Designing a minibinder against an Agrococcus antitoxin Xre/MbcA/ParS-like toxin-binding domain-containing protein

Target sequence: MTMQLDLDAAVRESEDARLRIAVASLGSPAAFALLAGVHRSQPTRWLKHQGRPSAATQRLVDDVALVATKFVRVWPAEVFQDWLDGSNAFLAGASPKECLRAGRASDVLAALEGELAGVYA

Starting binder sequence: DEEIEILLEKLKESKDEEERKKIIEELKKIFKEEGYDKDEVAALAFKYLGDEDLIAEILRAFS

A model of the two together, with the target as the first chain:
């Protein structure tokens, strides 16, 4: 039955797109690799289908892509990396990057939403 | 390069599904003609679009 193969191909395309978004938002494959704690060559190899990220790393890809795309709805892409590195009051002074690395993407999204609420004053 | 930026900004603000489809097809054509690879397309599209599904749709043309 070809339906399962069609779903697998669609999943792979979605994963590749999210990885490309995550890499673009951080400026390079090496920058994503540093965040994820993997060898700097790994993201490029994954896009060539030479291996796959672990489940935990795939969640990080998805989280970064989601946060980045929500960020650029309102703010310039050029300031995203500074926002990720900065101390954030909605995160009790932690950086969004530290929280993403710790698996706390829901907290990062809440921080972003809090900042968005201030924009619509 | 300027044409691509104009189209991406139009796409960002468009609410009409048919207009969005036309813009996406024109973007795909220009990216292909200019020889952009998927990494370059993703970087440009991300800069302007807050929509993972739109970016993925643009990228499908290069499969």
């Amino acid at each position: 039955m070809t339906m399962q193969l069609d779903l697998d191909a669609a999943v792979r395309e979605s994963e590749d797109a999210r990885l490309r978004i995550a890499v673009a938002s951080l400026g390079s494959p090496a920058a994503f690799a540093l965040l994820a704690g993997v060898h700097r060559s790994q993201p490029t190899r994954w896009l060539k289908h030479q291996g796959r990220p672990s489940a935990a790393t795939q969640r990080l890809v998805d989280d970064v892509a989601l946060v980045a795309t929500k960020f650029v709805r309102v703010w310039p892409a050029e300031v995203f990396q500074d926002w990720l590195d900065g101390s954030n009051a909605f995160l009790a002074g932690a950086s969004p990057k530290e929280c993403l690395r710790a698996g706390r993407a829901s907290d990062v999204l809440a921080a972003l939403e809090g900042e968005l609420a201030g924009v619509y004053a | 390069d300027e044409e691509i930026e104009i189209l991406l900004e139009k796409l960002k603000e468009s609410k009409d599904e048919e207009e969005r489809k036309k813009i996406i097809e024109e973007l795909k054509k220009i990216f292909k003609e200019e020889g952009y690879d998927k990494d370059e397309v993703a970087a440009l599209a991300f800069k302007y679009l807050g929509d993972e599904d739109l970016i993925a749709e643009i990228l499908r043309a290069f499969s």

All structures and outcomes described here are computed rather than measured, and real binding may differ.

Trial 1. With K38M and L59Y, the binder is predicted to hold the target far less firmly than the baseline, the best design so far, which here is the starting sequence. Before the change, binder Lys38 in helix 3 rests against target Arg20 despite their like charges, and binder Leu59 in helix 4 lies on target Ala17 and Arg20. The variant cannot be placed reliably on the target. Methionine should ease the repulsion, but tyrosine may be too bulky for the leucine's place; either substitution could be responsible, and both are dropped.

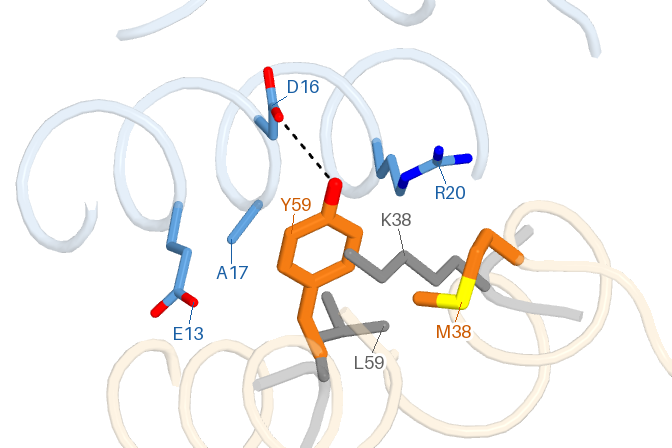
Close-up of K38M and L59Y near target Glu13, Asp16, Ala17 and Arg20, with old side chains in gray, new ones in orange and target residues in blue. These views use one predicted model apiece and draw its polar contacts as dashes; the text follows the consensus of the predictions, so the two can differ.

Trial 2. Upon E52F, the complex is expected to form less readily. Binder Glu52 in helix 4 touches target Arg18, Ile21, Ala65 and Thr69 and hydrogen-bonds to the backbone of Leu66. Phenylalanine leaves the binding arrangement uncertain. Its rigid ring cannot make that hydrogen bond and may fit poorly where a flexible, polar side chain sits, so the baseline keeps its glutamate.

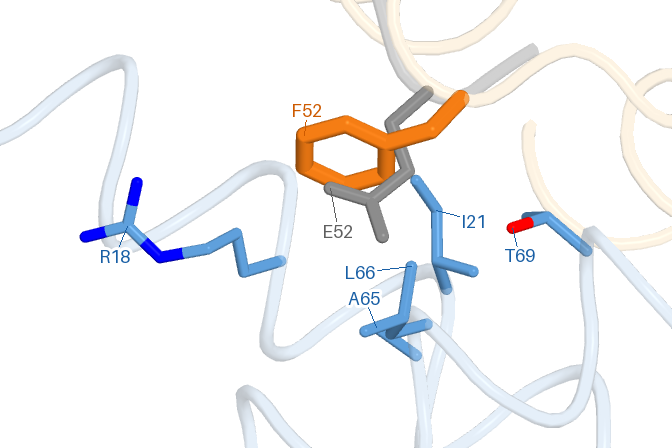
Close-up of E52F with target Arg18, Ile21, Ala65, Leu66 and Thr69.

Trial 3. The L49W variant is predicted to bind much less avidly than the baseline. Binder Leu49, in the loop after helix 3, only grazes target Val72, and with tryptophan no dependable complex emerges. So faint a contact does not explain the loss. One possibility is that the large ring disturbs the loop, whose Gly50 makes a backbone hydrogen bond to target Arg73. Leucine stays.

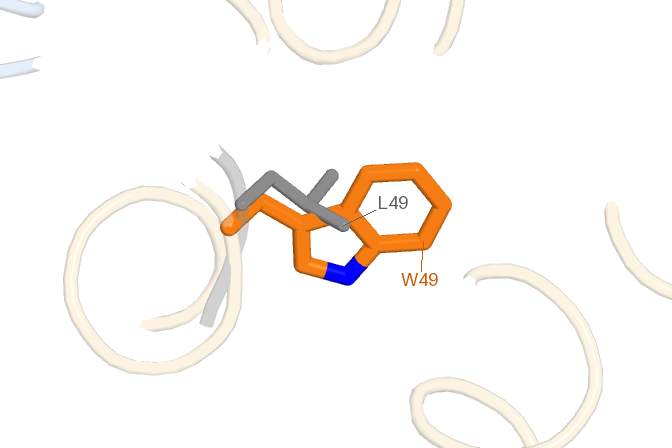
Close-up of L49W, with no target residue near enough to be drawn.

Trial 4. The variant with K47G and I55V is expected to show far weaker binding than the baseline. Binder Lys47 in helix 3 leans on target Ala77 and forms a salt bridge with Glu78, while binder Ile55 in helix 4 meets target Ile21. The model finds no convincing position for the variant. Glycine removes a side chain and tends to loosen helices, and valine shortens a hydrophobic contact, so both could contribute. Neither is kept.

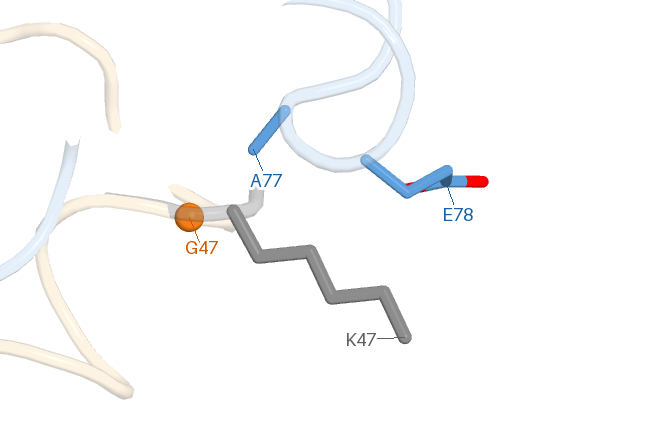
Close-up of K47G with target Ala77 and Glu78.

Trial 5. With F46Y, the binder is predicted to hold the target more firmly. Binder Phe46 in helix 3 sits among target Ala24, Ser25, Ala68, Val72 and Ala77, a mostly nonpolar patch of short side chains that suits an aromatic ring. Tyrosine touches the same residues. Its hydroxyl shows no new hydrogen bond, so the contacts leave the gain unexplained. F46Y enters the baseline.

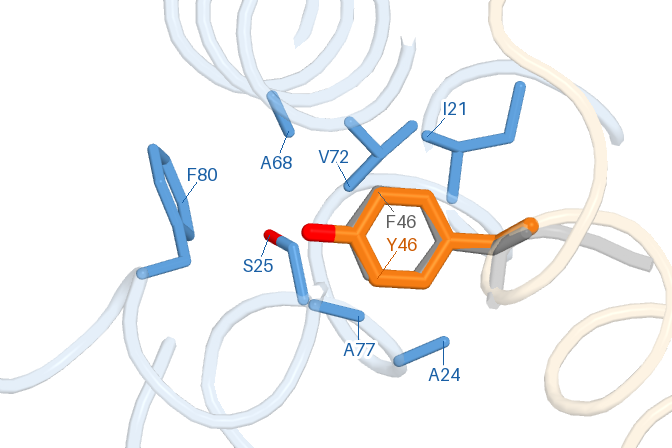
Close-up of F46Y with target Ile21, Ala24, Ser25, Ala68, Val72, Ala77 and Phe80.

Trial 6. Upon K47Y and A56L, the complex is expected to form much less readily. In the baseline, binder Lys47 pairs with target Glu78 and touches Ala77, while binder Ala56 in helix 4 just reaches target Ala17. The variant has no well-defined placement. Tyrosine gives up the positive charge and leucine adds bulk near the target's helix, but their effects cannot be separated. The baseline is unchanged.

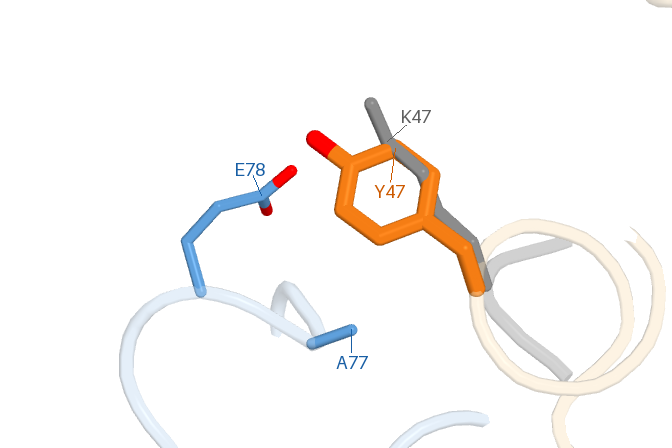
Close-up of K47Y with target Ala77 and Glu78, the variant being laid onto the earlier design's pose.

Trial 7. The variant with E52Q and A56I is predicted to bind more avidly than the baseline. Binder Glu52, by now lying against target Arg18, Ile21 and Thr69, becomes a neutral glutamine of similar size that rests on Arg18 alone. Binder Ile56 packs against target Ala17, which alanine scarcely reached. Elsewhere, binder Arg60 trades packing on target Glu13 for a salt bridge with it, binder Lys47 loses its bridge to target Glu78, and binder Leu59 leaves target Arg20. Fuller hydrophobic contact at Ala17 is a plausible benefit, though neither substitution can be credited alone. Both are carried forward.

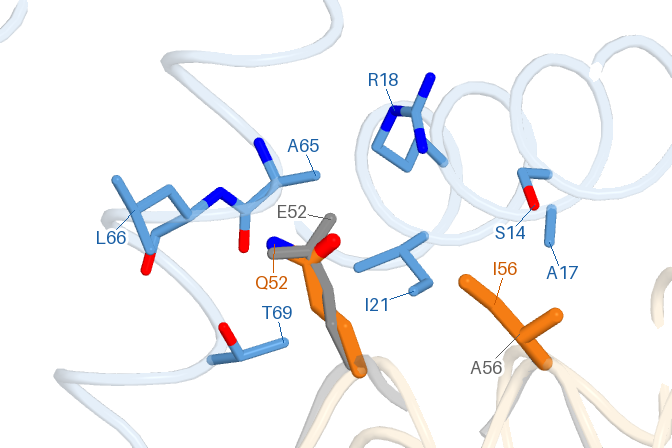
Close-up of E52Q and A56I with target Ser14, Ala17, Arg18, Ile21, Ala65, Leu66 and Thr69.

Trial 8. The variant with K22R and R60K shows computed binding on par with the baseline. Binder position 22, in helix 2, has no lasting contact with the target as either residue. In helix 4, the salt bridge from binder Arg60 to target Glu13 gives way to a lysine that lies on Glu13 and Ser14 and hydrogen-bonds to the serine. The binder also regains the bridge from Lys47 to target Glu78 and the contact of Leu59 with target Arg20. A long, positive side chain of either kind seems acceptable at position 60, but the pair is not adopted.

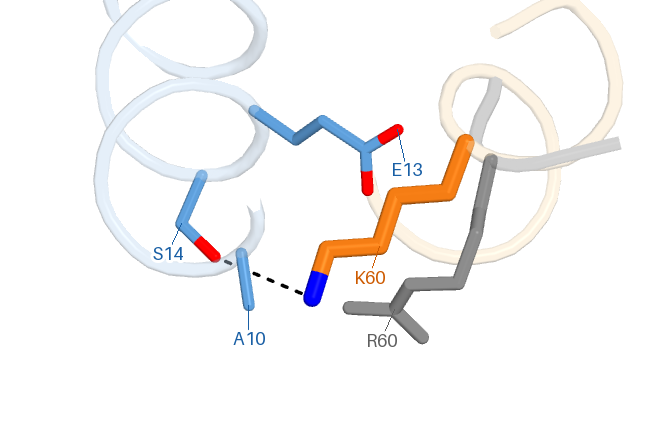
Close-up of R60K with target Ala10, Glu13 and Ser14.

Trial 9. With E2R and I30A, the binder is predicted to hold the target more firmly. Neither binder position 2 in helix 1 nor position 30 in helix 2 touches the target consistently, before or after. The only new contact is binder Leu59 settling back on target Arg20, which also happened in trial 8 without a net gain. The benefit may be indirect, through the binder's charge or the packing of its helices, but the contacts do not establish this. Both substitutions join the baseline.

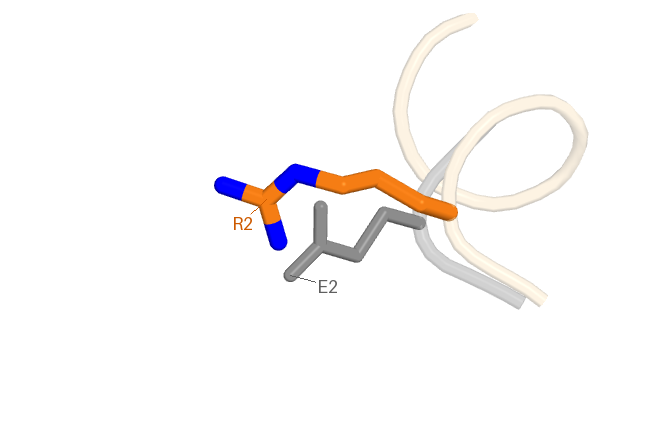
Close-up of E2R, with no target residue close enough to be drawn.

Trial 10. Upon A43K and R60Q, the complex is expected to form less readily. Binder Ala43 in helix 3 brushes target Ala24, and lysine adds only a glancing touch on Gly27. Binder Arg60 has a salt bridge to target Glu13 and, in this baseline, a hydrogen bond to Ser14; the shorter, neutral glutamine hardly reaches Glu13. Binder Tyr46 picks up target Thr69. Losing the polar contacts at position 60 is a likely cost, although Lys43 may share the blame. The pair is discarded.

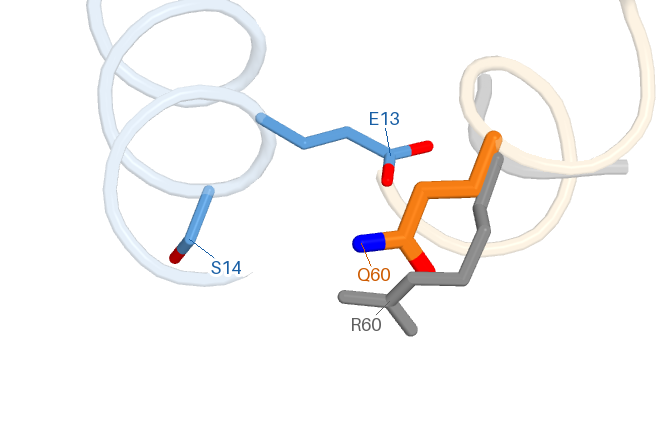
Close-up of R60Q with target Glu13 and Ser14.

Trial 11. The Y46F variant is predicted to bind about as well as the baseline. The restored binder phenylalanine keeps target Ser25, Ala68, Val72 and Ala77 and exchanges Ala24 for Thr69, while binder Lys47 slips off target Ala77. The advantage of tyrosine in trial 5 therefore does not reappear in this background, suggesting that the ring matters more than its hydroxyl. Tyr46 remains.

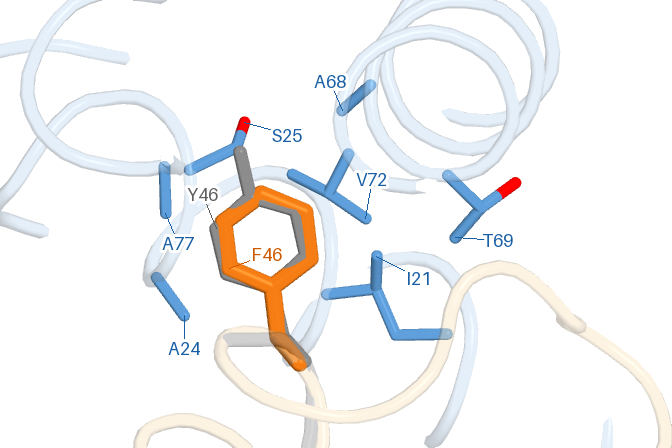
Close-up of Y46F with target Ile21, Ala24, Ser25, Ala68, Thr69, Val72 and Ala77.

Trial 12. The variant with G50K and R60D is expected to show much weaker binding than the baseline. Binder Gly50 hydrogen-bonds through its backbone to target Arg73, and binder Arg60 engages target Glu13 and Ser14. No trustworthy arrangement is found for the variant. Aspartate would put a negative charge near Glu13, while lysine would bring a positive one toward Arg73 and could strain a loop shaped around glycine. Either might be enough, and both are set aside.

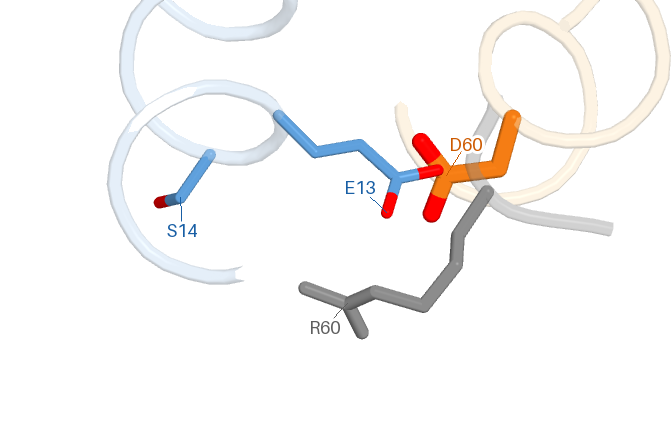
Close-up of R60D with target Glu13 and Ser14.

Trial 13. With Y46N and L59M, the binder is predicted to hold the target far less firmly. Binder Tyr46 covers the patch around target Ala24, Ala68 and Val72, and binder Leu59 lies on target Ala17 and Arg20. After the change, the binder's position is unresolved. A small, polar asparagine would leave much of the patch uncovered, making it the likelier cause, but the milder change to methionine is not tested alone. Neither is retained.

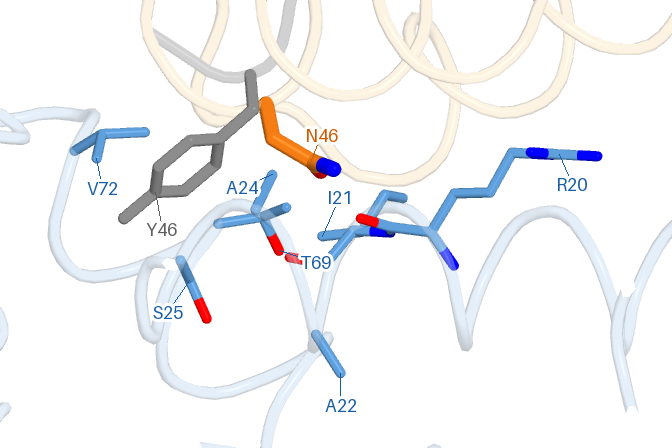
Close-up of Y46N, laid onto the earlier design's pose, with target Arg20, Ile21, Ala22, Ala24, Ser25, Thr69 and Val72.

Trial 14. Upon A30R and Y46W, the complex is expected to form about as readily as before. Binder position 30 still has no stable contact with the target. Binder Trp46 keeps target Ser25, Ala68, Val72 and Ala77, loses Ala24 and extends to Ile21 and Phe80. Binder Ile56 gains target Ser14, while binder Leu59 loses target Arg20. The patch apparently has room for a larger ring, but the pair brings no clear advantage and the baseline stands.

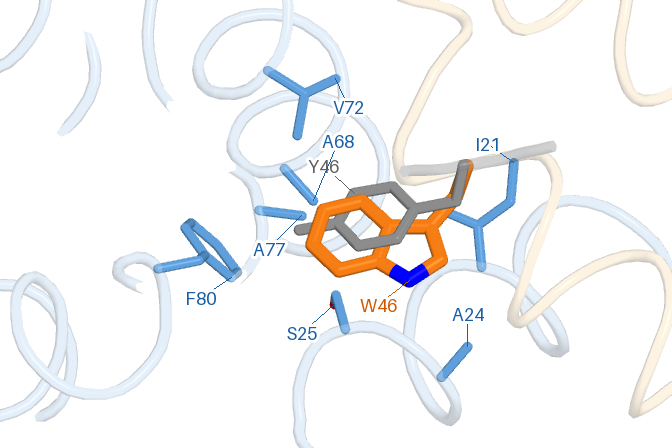
Close-up of Y46W with target Ile21, Ala24, Ser25, Ala68, Val72, Ala77 and Phe80.

Trial 15. The variant with K38W and L49F is predicted to bind far less avidly than the baseline. Binder Lys38 lies against target Arg20 and binder Leu49 skims target Val72; with aromatic rings at both positions, the model cannot settle on a complex. Tryptophan at position 49 was damaging by itself, so phenylalanine there is suspect, though Trp38 could also crowd Arg20. As in trial 1, removing the like charge does not rescue the pair, which is dropped.

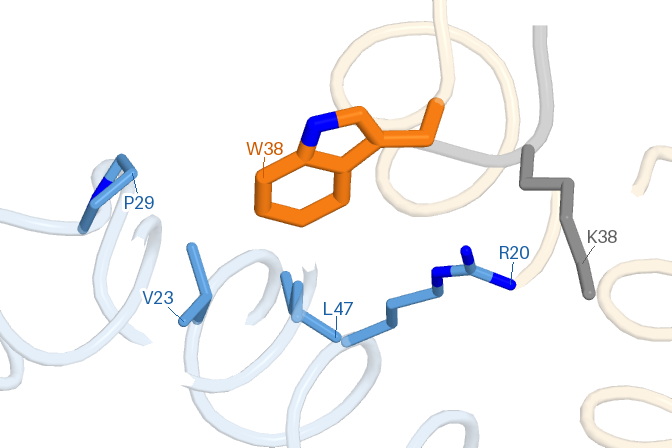
Close-up of K38W with target Arg20, Val23, Pro29 and Leu47.

Trial 16. The K12R variant shows modelled binding comparable to the baseline. Binder position 12, in helix 1, makes no persistent contact with the target as lysine or arginine. Binder Gln52 gains target Ala65 and binder Leu59 loses target Arg20. A substitution that preserves charge away from the interface would be expected to matter little, and Lys12 stays.

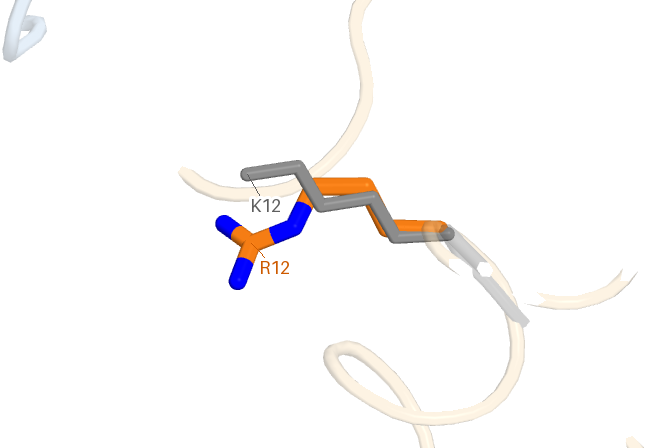
Close-up of K12R, with no target residue near enough to be drawn.

Trial 17. With K47R, the binder is predicted to hold the target about as firmly. Binder Lys47 rests on target Ala77, whereas arginine forms a salt bridge with Glu78 instead. One contact replaces another, and an exposed charge pair often adds little because it competes with water. Lysine is kept.

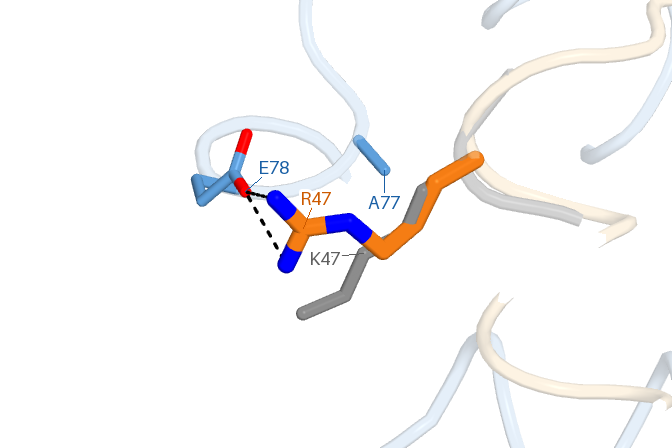
Close-up of K47R with target Ala77 and Glu78.

The best design overall is the baseline from trial 9, carrying E2R, I30A, F46Y, E52Q and A56I. It is predicted to bind far better than the starting design, with a confidently modelled interface.

Final binder sequence: DREIEILLEKLKESKDEEERKKIIEELKKAFKEEGYDKDEVAALAYKYLGDQDLIIEILRAFS

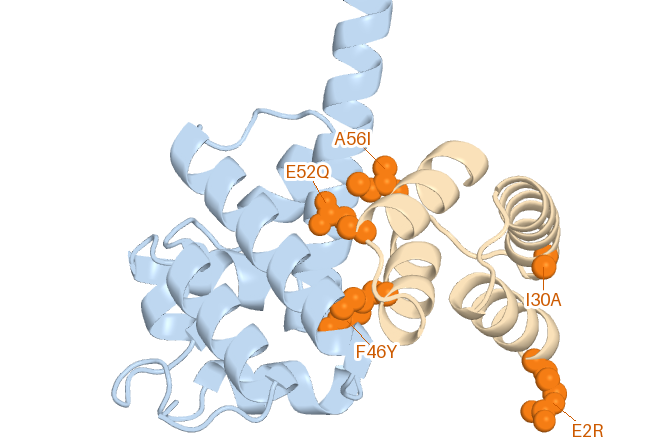
The whole final complex, with the target in pale blue, the binder in pale orange and side chains that differ from the start as orange spheres.

The predictions favor an interface carried by binder helices 3 and 4. Position 46 wants an aromatic ring over target Ser25, Ala68, Val72 and Ala77, with tyrosine, phenylalanine and tryptophan all accommodated. Binder Ile55, Ile56 and Leu59 supply aliphatic contact with target Ile21, Ala17 and Arg20, and a polar Gln52, favored together with Ile56, lies against target Arg18 and Thr69.

Around these, the predictions favor arginine or lysine at binder position 60, by target Glu13 and Ser14, and at position 47, by target Ala77 and Glu78. The final model also retains the backbone hydrogen bond from binder Gly50 to target Arg73, and binder Lys38, Ala42 and the salt-bridging Asp39 around target Arg20, although none of these is varied alone. Arg2 and Ala30 appear to help as a pair from outside the interface.

The clearest things to avoid are tryptophan at binder position 49 and phenylalanine at 52, each unfavorable by itself. On the weaker evidence of paired substitutions, the predictions also caution against a small polar residue at 46, loss of the positive charge at 47 or 60, replacement of Gly50, shortening of Ile55, and bulky rings at 38 or 59.